# Fitting a minibinder to a zinc-ribbon domain-containing protein

How does a small protein grip a surface where greasy side chains sit among lysines? Hydrocarbon tends to favor burial, while charged groups need water or a polar partner. That is the problem posed by this largely helical site on a zinc-ribbon domain-containing protein, approached here with a 78-residue minibinder. All structures and binding effects are computed predictions, with no experimental measurements behind them.

Target sequence: MNEIKDKILKALYLLENEKEKFSDEKFLKYCETVKTNIIKAFKERNLTKDEAKPLLNRVNKLLDLSEKKTITYEEDTKICPNCSTKNRANANFCRKCGHSLK

Starting binder: MKEKEKEEEARKETLRFLEENAEIEKAVKALVEMYFDSGGSSDFKSKEDLREFVKDFEPSAVDLFDEYYEKYKKKRKQ

The predicted pose of the binder on its target:
Amino acid sequence: MNEIKDKILKALYLLENEKEKFSDEKFLKYCETVKTNIIKAFKERNLTKDEAKPLLNRVNKLLDLSEKKTITYEEDTKICPNCSTKNRANANFCRKCGHSLK
Amino acid sequence: MKEKEKEEEARKETLRFLEENAEIEKAVKALVEMYFDSGGSSDFKSKEDLREFVKDFEPSAVDLFDEYYEKYKKKRKQ
């Protein structure tokens, strides 16, 4: 009956298996949506802390792998002053820590 | 419906779910408020425990957490 948990799991499966079908921006957006829904499910008591943490780690692992693929080509990039993550030159916020890059 | 058609429809439903707007700042603030407002704060033993969960959620939001935690704590004392 845990519909939100089922949706989260299906979304994770889709993102893990079809990530090359999405633009980097779309993939990032989708990963963020999964993470916020994990938090929503936790707040609503549909996930326990022990259930939410592994799911968050799965999403962050996907972001780390995408980051490596995206960043391995050294074109116009800028470095986040907070976490040293490489970002696209036109990014307004760090993709990893959210620090302003304006 | 054939199995292949059911899988494609499920994929489309999942894509619709993924199009929802992510509100990371709202989620962080909600966690802080839940921590202070809930008598069931047994999920988190301390500010540091909550902070680690926020870090698991979104490392980029830790600065927001630190700021909002103190702001909300102060608000509740008044």

The binder's first helix lies against target Ala11, Leu14 and Tyr30, while its second and third helices meet target Ile39, Phe42 and Leu56. Each mutant is built on the baseline, the leading design at that point, and compared with it. Edited residues always belong to the binder.

## Mutant 1: Ala22Pro and Phe57Met

Ala22Pro with Phe57Met is predicted to destabilize the complex. The loop proline adds a contact with target Lys29. In helix 3, methionine still reaches target Ile39 and Leu56 but loses the ring's packing against Lys35 and Thr36. A slimmer side chain may cover this patch less well.

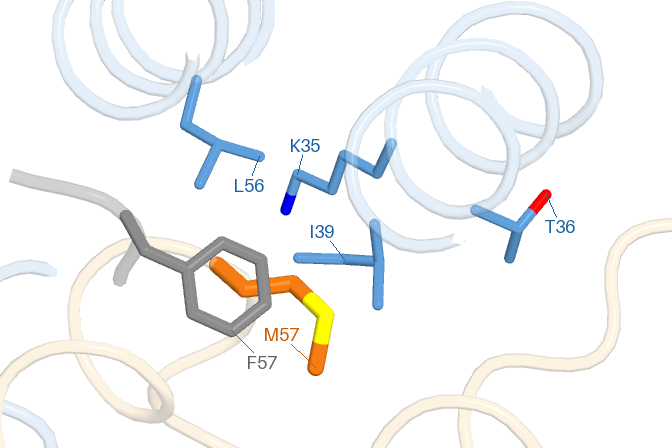
Phe57Met with target Lys35, Thr36, Ile39 and Leu56, showing the old side chain in gray, the new in orange and target residues in blue. Throughout, dashed lines are the polar contacts of just the one model drawn; a bond that most other predictions lack is treated as absent in the text.

## Mutant 2: Thr14Ile and Glu58Asp

Thr14Ile with Glu58Asp is about level by the score, so the baseline stays. In helix 1, isoleucine trades target Leu14 for Lys7 and Lys10 while keeping Ala11. The shorter acid at position 58 preserves the salt bridge to target Lys35.

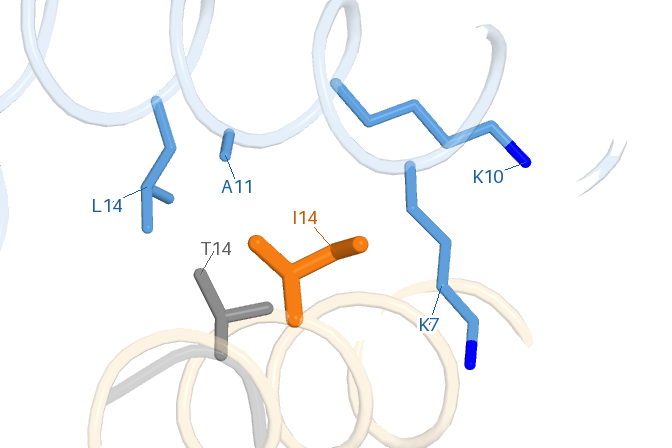
Thr14Ile with target Lys7, Lys10, Ala11 and Leu14.

## Mutant 3: Leu15Glu, Phe17Met and Ala61Trp

Combining Leu15Glu, Phe17Met and Ala61Trp gives a poorer predicted binder. Glutamate largely abandons leucine's contacts with target Leu14 and Phe22, and methionine loses target Ile4. Tryptophan newly reaches target Lys35, Thr36 and Ile39, apparently without making up for the hydrophobic packing lost along helix 1.

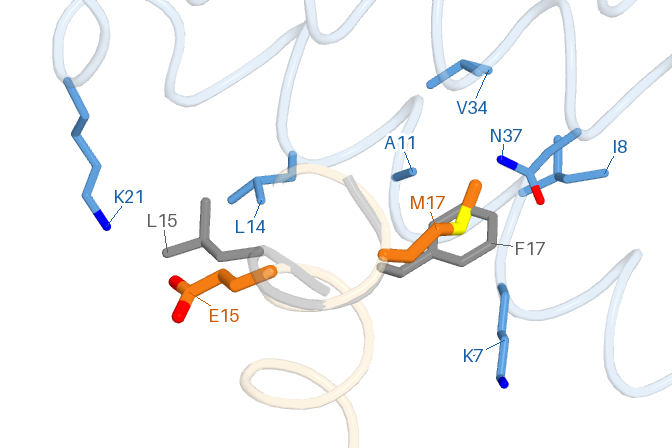
Phe17Met and Leu15Glu with target residues including Ile8, Ala11 and Leu14.

## Mutant 4: Glu20Asp, Phe53Met and Phe57Leu

Glu20Asp, Phe53Met and Phe57Leu are predicted to destabilize the complex severely. The binder adopts another pose, with none of these residues in lasting contact. Both phenylalanines had covered target Ile39 and Leu56, so removing them together plausibly undermines helix 3's footing.

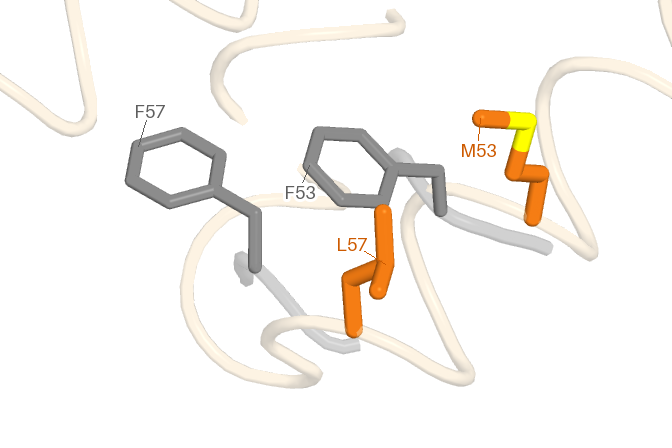
Phe53Met and Phe57Leu, with the old binder overlaid on the new pose and no target residue near enough to draw.

## Mutant 5: Asp49Tyr and Pro59Asp

With Asp49Tyr and Pro59Asp, the design is far inferior by the score. It cannot be placed reliably on the target, so its new contacts are unknown. Tyrosine lacks the charge that paired Asp49 with target Lys49, whereas Pro59 had only grazed target Lys96 and Cys97.

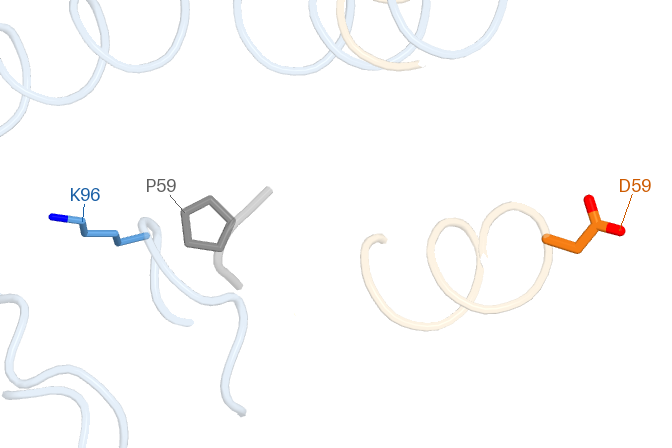
Pro59Asp near target Lys96, with the mutant overlaid on the earlier pose.

## Mutant 6: Glu19Asp and Leu31Tyr

Glu19Asp plus Leu31Tyr makes a much poorer predicted binder, with no dependable placement. Glu19 had formed salt bridges with target Lys26 and Lys29 and hydrogen-bonded to Tyr30, a span that aspartate may be too short to cover. Tyrosine could also crowd the spot where Leu31 met target Ile39 and Phe42.

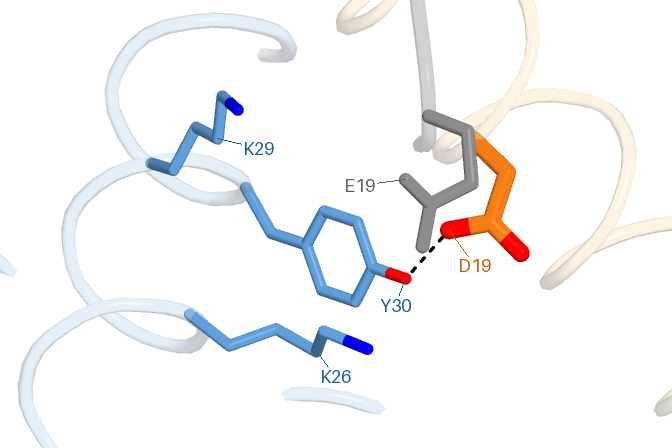
Glu19Asp with target Lys26, Lys29 and Tyr30.

## Mutant 7: Glu23Asn and Glu58Ile

Glu23Asn and Glu58Ile leave predicted binding essentially unchanged and are not kept. Position 23 only brushes target Thr36 either way. Isoleucine exchanges the salt bridge to target Lys35 for contact with Ile39, suggesting that this charge pair is replaceable.

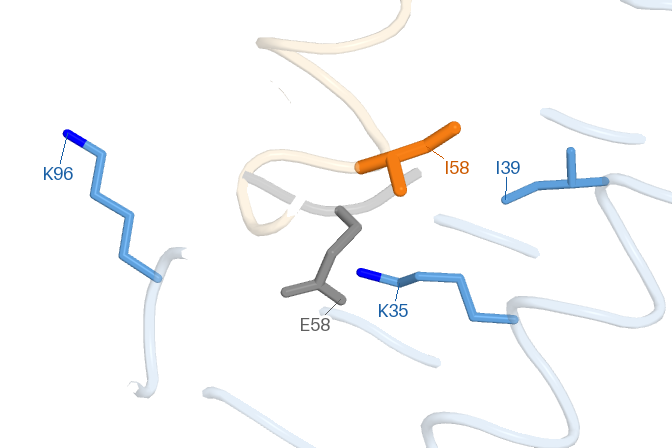
Glu58Ile with target Lys35, Ile39 and Lys96.

## Mutant 8: Arg11Asn and Leu31Phe

Arg11Asn with Leu31Phe is predicted to destabilize the complex greatly, and no trustworthy pose emerges. Asparagine cannot reproduce arginine's salt bridge to target Glu18. Phenylalanine, like tyrosine before it, may be too bulky beside target Ile39 and Phe42, though neither ring is tested alone.

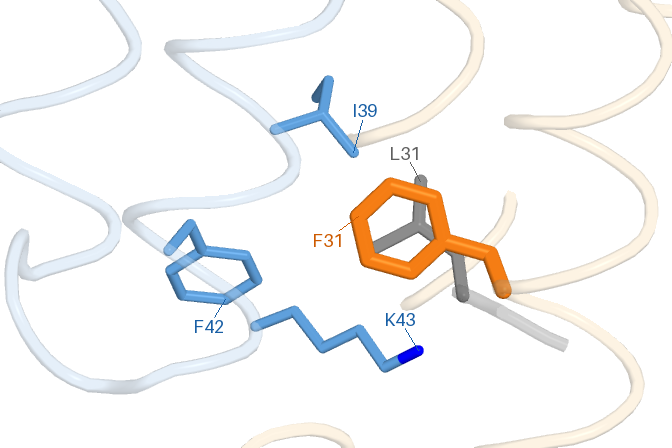
Leu31Phe with target Ile39, Phe42 and Lys43.

## Mutant 9: Glu19Trp, Ser38Gln and Pro59Phe

The mutant carrying Glu19Trp, Ser38Gln and Pro59Phe is far inferior by the score. Its position on the target is unresolved. Ser38 and Pro59 had little contact to lose, which makes the replacement of an acid between target Lys26 and Lys29 with a large neutral ring the likeliest cause.

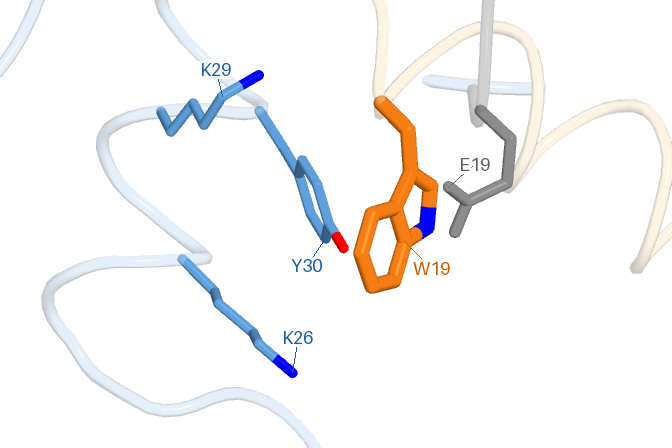
Glu19Trp with target Lys26, Lys29 and Tyr30.

## Mutant 10: Phe17Met, Glu19His and Ser60Glu

Phe17Met, Glu19His and Ser60Glu yield a much poorer predicted binder. Methionine loses target Ile4, Ile8 and Ala11, while histidine merely skims Lys29 and Tyr30, without glutamate's salt bridges. A new bridge from Glu60 to target Arg95 seems insufficient compensation.

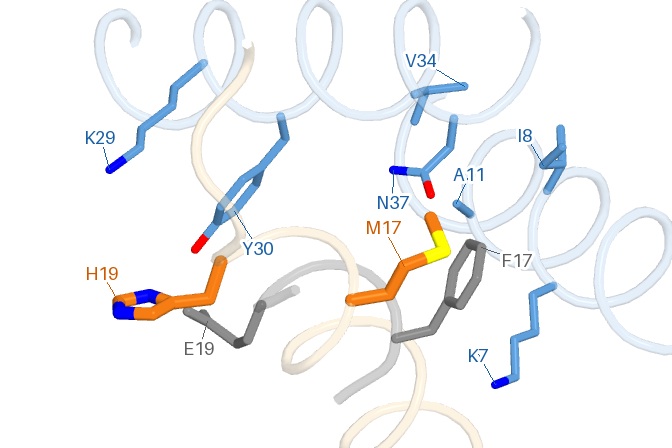
Phe17Met and Glu19His with target residues including Ile8, Ala11, Lys29 and Tyr30.

## Mutant 11: Glu19Asp and Phe53Tyr

Pairing Glu19Asp with Phe53Tyr is predicted to destabilize the complex sharply. The binder docks differently, and Asp19 retains only a hydrogen bond to target Tyr30. Tyr53 has no stable contact, whereas phenylalanine had nestled among target Ile39, Phe42, Ala52 and Leu56.

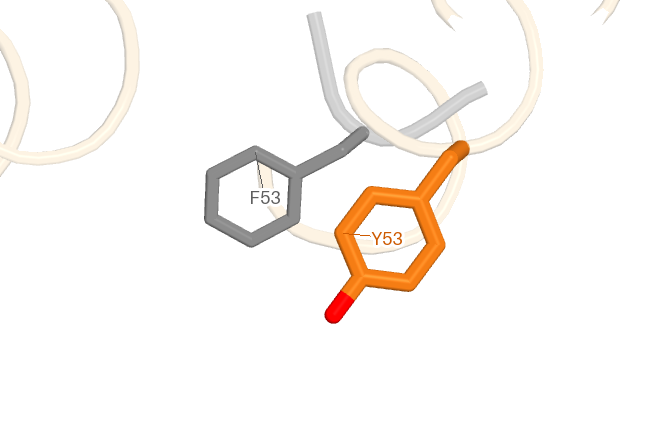
Phe53Tyr, with the old binder overlaid on the new pose and no target residue within drawing range.

## Mutant 12: Phe17Tyr, Glu19Gln and Glu20Pro

Together, Phe17Tyr, Glu19Gln and Glu20Pro are inferior by the score. Tyrosine loses target Ile4 and Ala11, and proline rests against target Lys29 without Glu20's hydrogen bonds. Glutamine has glutamate's length but loses its interactions with target Lys26, Lys29 and Tyr30, suggesting that charge matters at position 19.

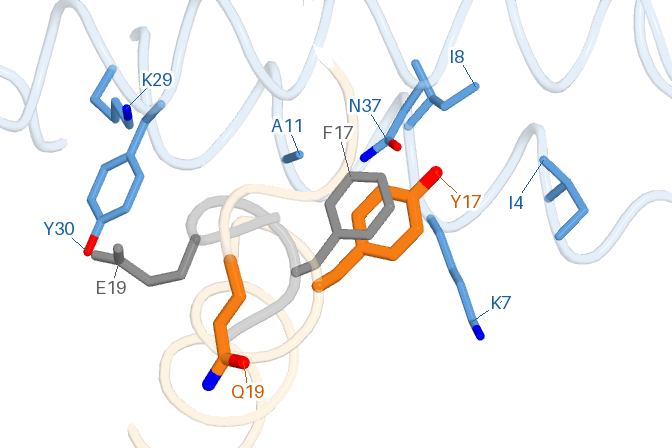
Phe17Tyr and Glu19Gln with target residues including Ile4, Ala11, Lys29 and Tyr30.

## Mutant 13: Leu18Tyr, Glu20Val and Asp63Gly

Leu18Tyr, Glu20Val and Asp63Gly produce a far poorer predicted binder with a shifted pose. Position 18 leaves target Ala11, Leu15 and Tyr30 for Glu67, perhaps because tyrosine does not fit leucine's niche. Val20 makes no lasting contact, while Gly63 gains a backbone hydrogen bond to target Gly98.

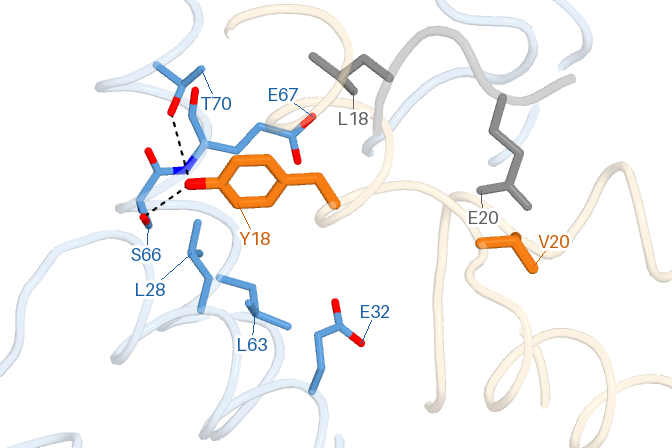
Leu18Tyr and Glu20Val, with the old binder overlaid on the new pose, near target residues including Glu32, Leu63 and Glu67.

## Mutant 14: Glu20Gln and Ala22Pro

Glu20Gln with Ala22Pro is predicted to stabilize the complex, and this mutant becomes the baseline. Glutamine keeps a backbone hydrogen bond to target Thr33 but drops those to Lys29 and Asn37. Proline adds target Lys29 to its contact with Glu32.

Several polar interactions disappear, so contacts alone do not explain the gain. Proline may stiffen the loop in a useful shape. If so, Phe57Met probably outweighed that benefit in mutant 1.

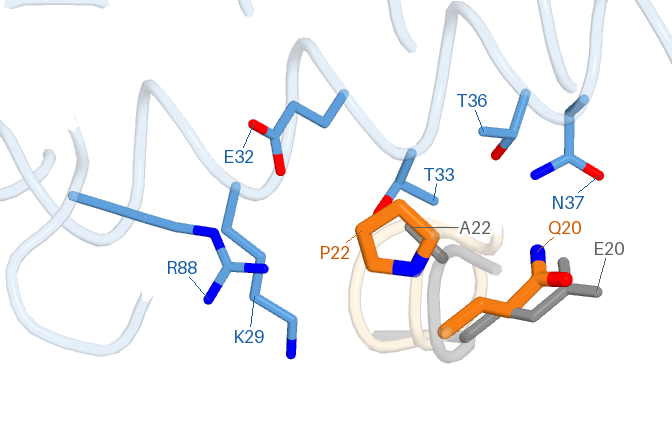
Ala22Pro and Glu20Gln with target residues including Lys29, Glu32, Thr33 and Asn37.

## Mutant 15: Ile24Lys and Phe53Tyr

Adding Ile24Lys and Phe53Tyr makes the design far inferior by the score. Lysine gains a salt bridge to target Glu32, but binder Pro22 slips away from that residue. Of phenylalanine's broad footprint, tyrosine keeps only target Leu56, hinting that its hydroxyl is hard to accommodate.

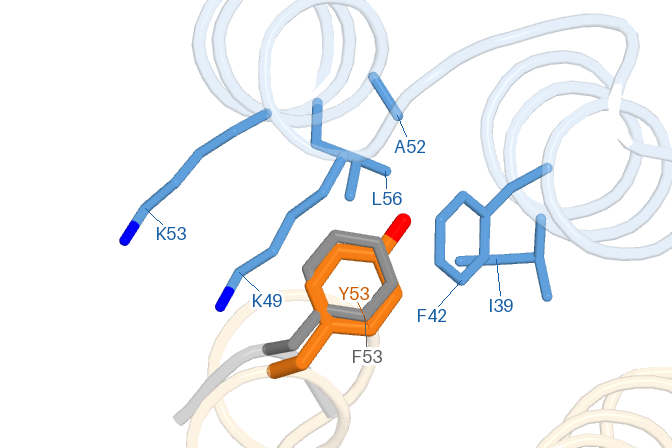
Phe53Tyr with target Ile39, Phe42, Lys49, Ala52, Lys53 and Leu56.

## Mutant 16: Asn21Glu, Ala30Asp and Glu58Asp

Asn21Glu, Ala30Asp and Glu58Asp give a better predicted binder, and all are carried into the new baseline. In helix 2, Asp30 turns a simple contact with target Lys43 into a salt bridge. Glu21 stays peripheral, and Asp58 loses the bridge to target Lys35. The new charge pair is a plausible source of the gain, although no mutant isolates it.

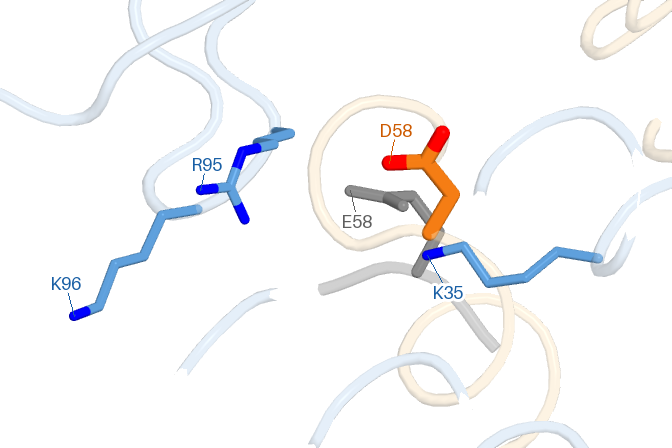
Glu58Asp with target Lys35, Arg95 and Lys96.

## Mutant 17: Thr14Ile and Phe53Tyr

Thr14Ile alongside Phe53Tyr is predicted to destabilize the complex. Isoleucine adds contacts with target Lys7 and Lys10. Tyrosine hydrogen-bonds to the backbone of target Lys49 but loses Ile39. Since Thr14Ile appeared harmless in mutant 2, suspicion falls on the tyrosine.

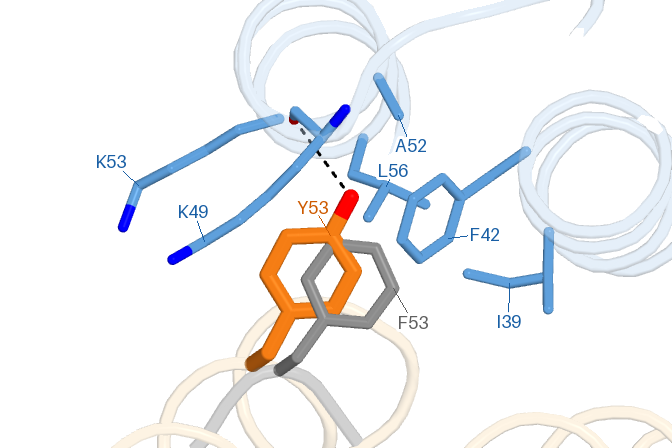
Phe53Tyr with target residues including Ile39, Phe42, Lys49 and Leu56.

## Mutant 18: Pro22Asp, Phe44Ile and Asp49Glu

A poorer predicted binder results from Pro22Asp, Phe44Ile and Asp49Glu. Aspartate swaps proline's packing against target Lys29, Glu32 and Thr33 for a hydrogen bond to Thr33. Ile44 loses target Lys49, while Glu49 keeps its salt bridge there. Reduced packing in the two loops may be responsible.

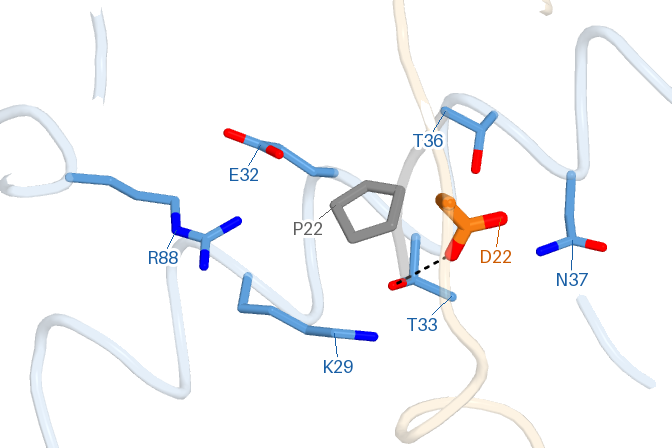
Pro22Asp with target residues including Lys29, Glu32 and Thr33.

## Mutant 19: Glu21Trp, Phe44Tyr and Asp49Ile

Glu21Trp, Phe44Tyr and Asp49Ile are predicted to destabilize the complex profoundly, leaving no credible binding mode. Isoleucine cannot form Asp49's salt bridge to target Lys49, and tyrosine adds a hydroxyl to a ring that lay against target Phe42. Either could matter, as could the added bulk at position 21.

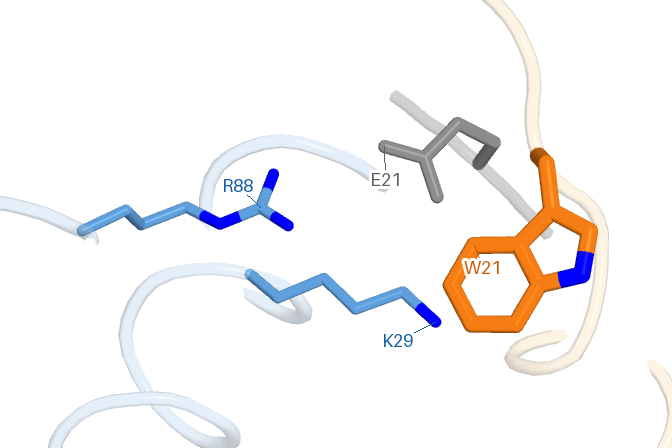
Glu21Trp near target Lys29 and Arg88, with the mutant overlaid on the earlier pose.

## What this target wants from a binder

The best design is mutant 16, which carries Glu20Gln, Asn21Glu, Ala22Pro, Ala30Asp and Glu58Asp. It is a better predicted binder than the starting design, and its interface is modelled with confidence.

Final binder: MKEKEKEEEARKETLRFLEQEPEIEKAVKDLVEMYFDSGGSSDFKSKEDLREFVKDFDPSAVDLFDEYYEKYKKKRKQ

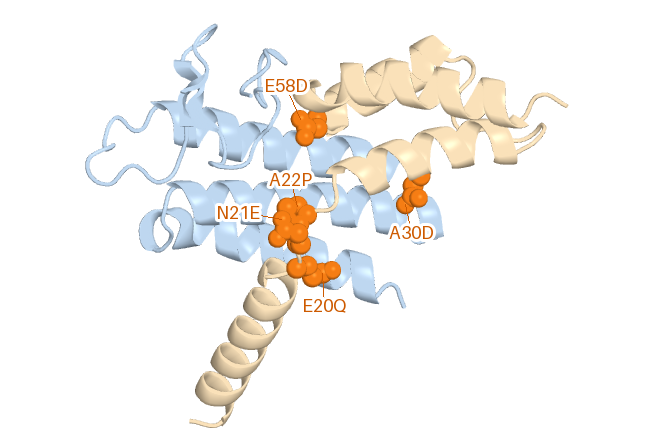
The final complex, with the target in pale blue, the binder in pale orange and side chains that differ from the start as orange spheres.

Because the edits came in groups, preferences at single positions are inferences. The predictions favor two hydrophobic anchors. Binder Leu15, Phe17 and Leu18 cover the patch around target Ala11, Leu14 and Tyr30. Binder Leu31, Phe44, Phe53 and Phe57 cover the one around target Ile39, Phe42 and Leu56.

Around these anchors, the predictions favor matched charges: binder Glu19 with target Lys29, Asp30 with Lys43, Asp49 with Lys49, and Arg11 with Glu18. They also favor glutamine at binder position 20 together with proline at 22. Positions 14, 23 and 58 appear more tolerant.

The changes to avoid, by these predictions, are shortening or neutralizing binder Glu19, removing the charge at 49, putting aromatic rings at 18 or 31, and replacing the interface phenylalanines, even with tyrosine. A new salt bridge looks worthwhile only when the hydrophobic packing stays intact.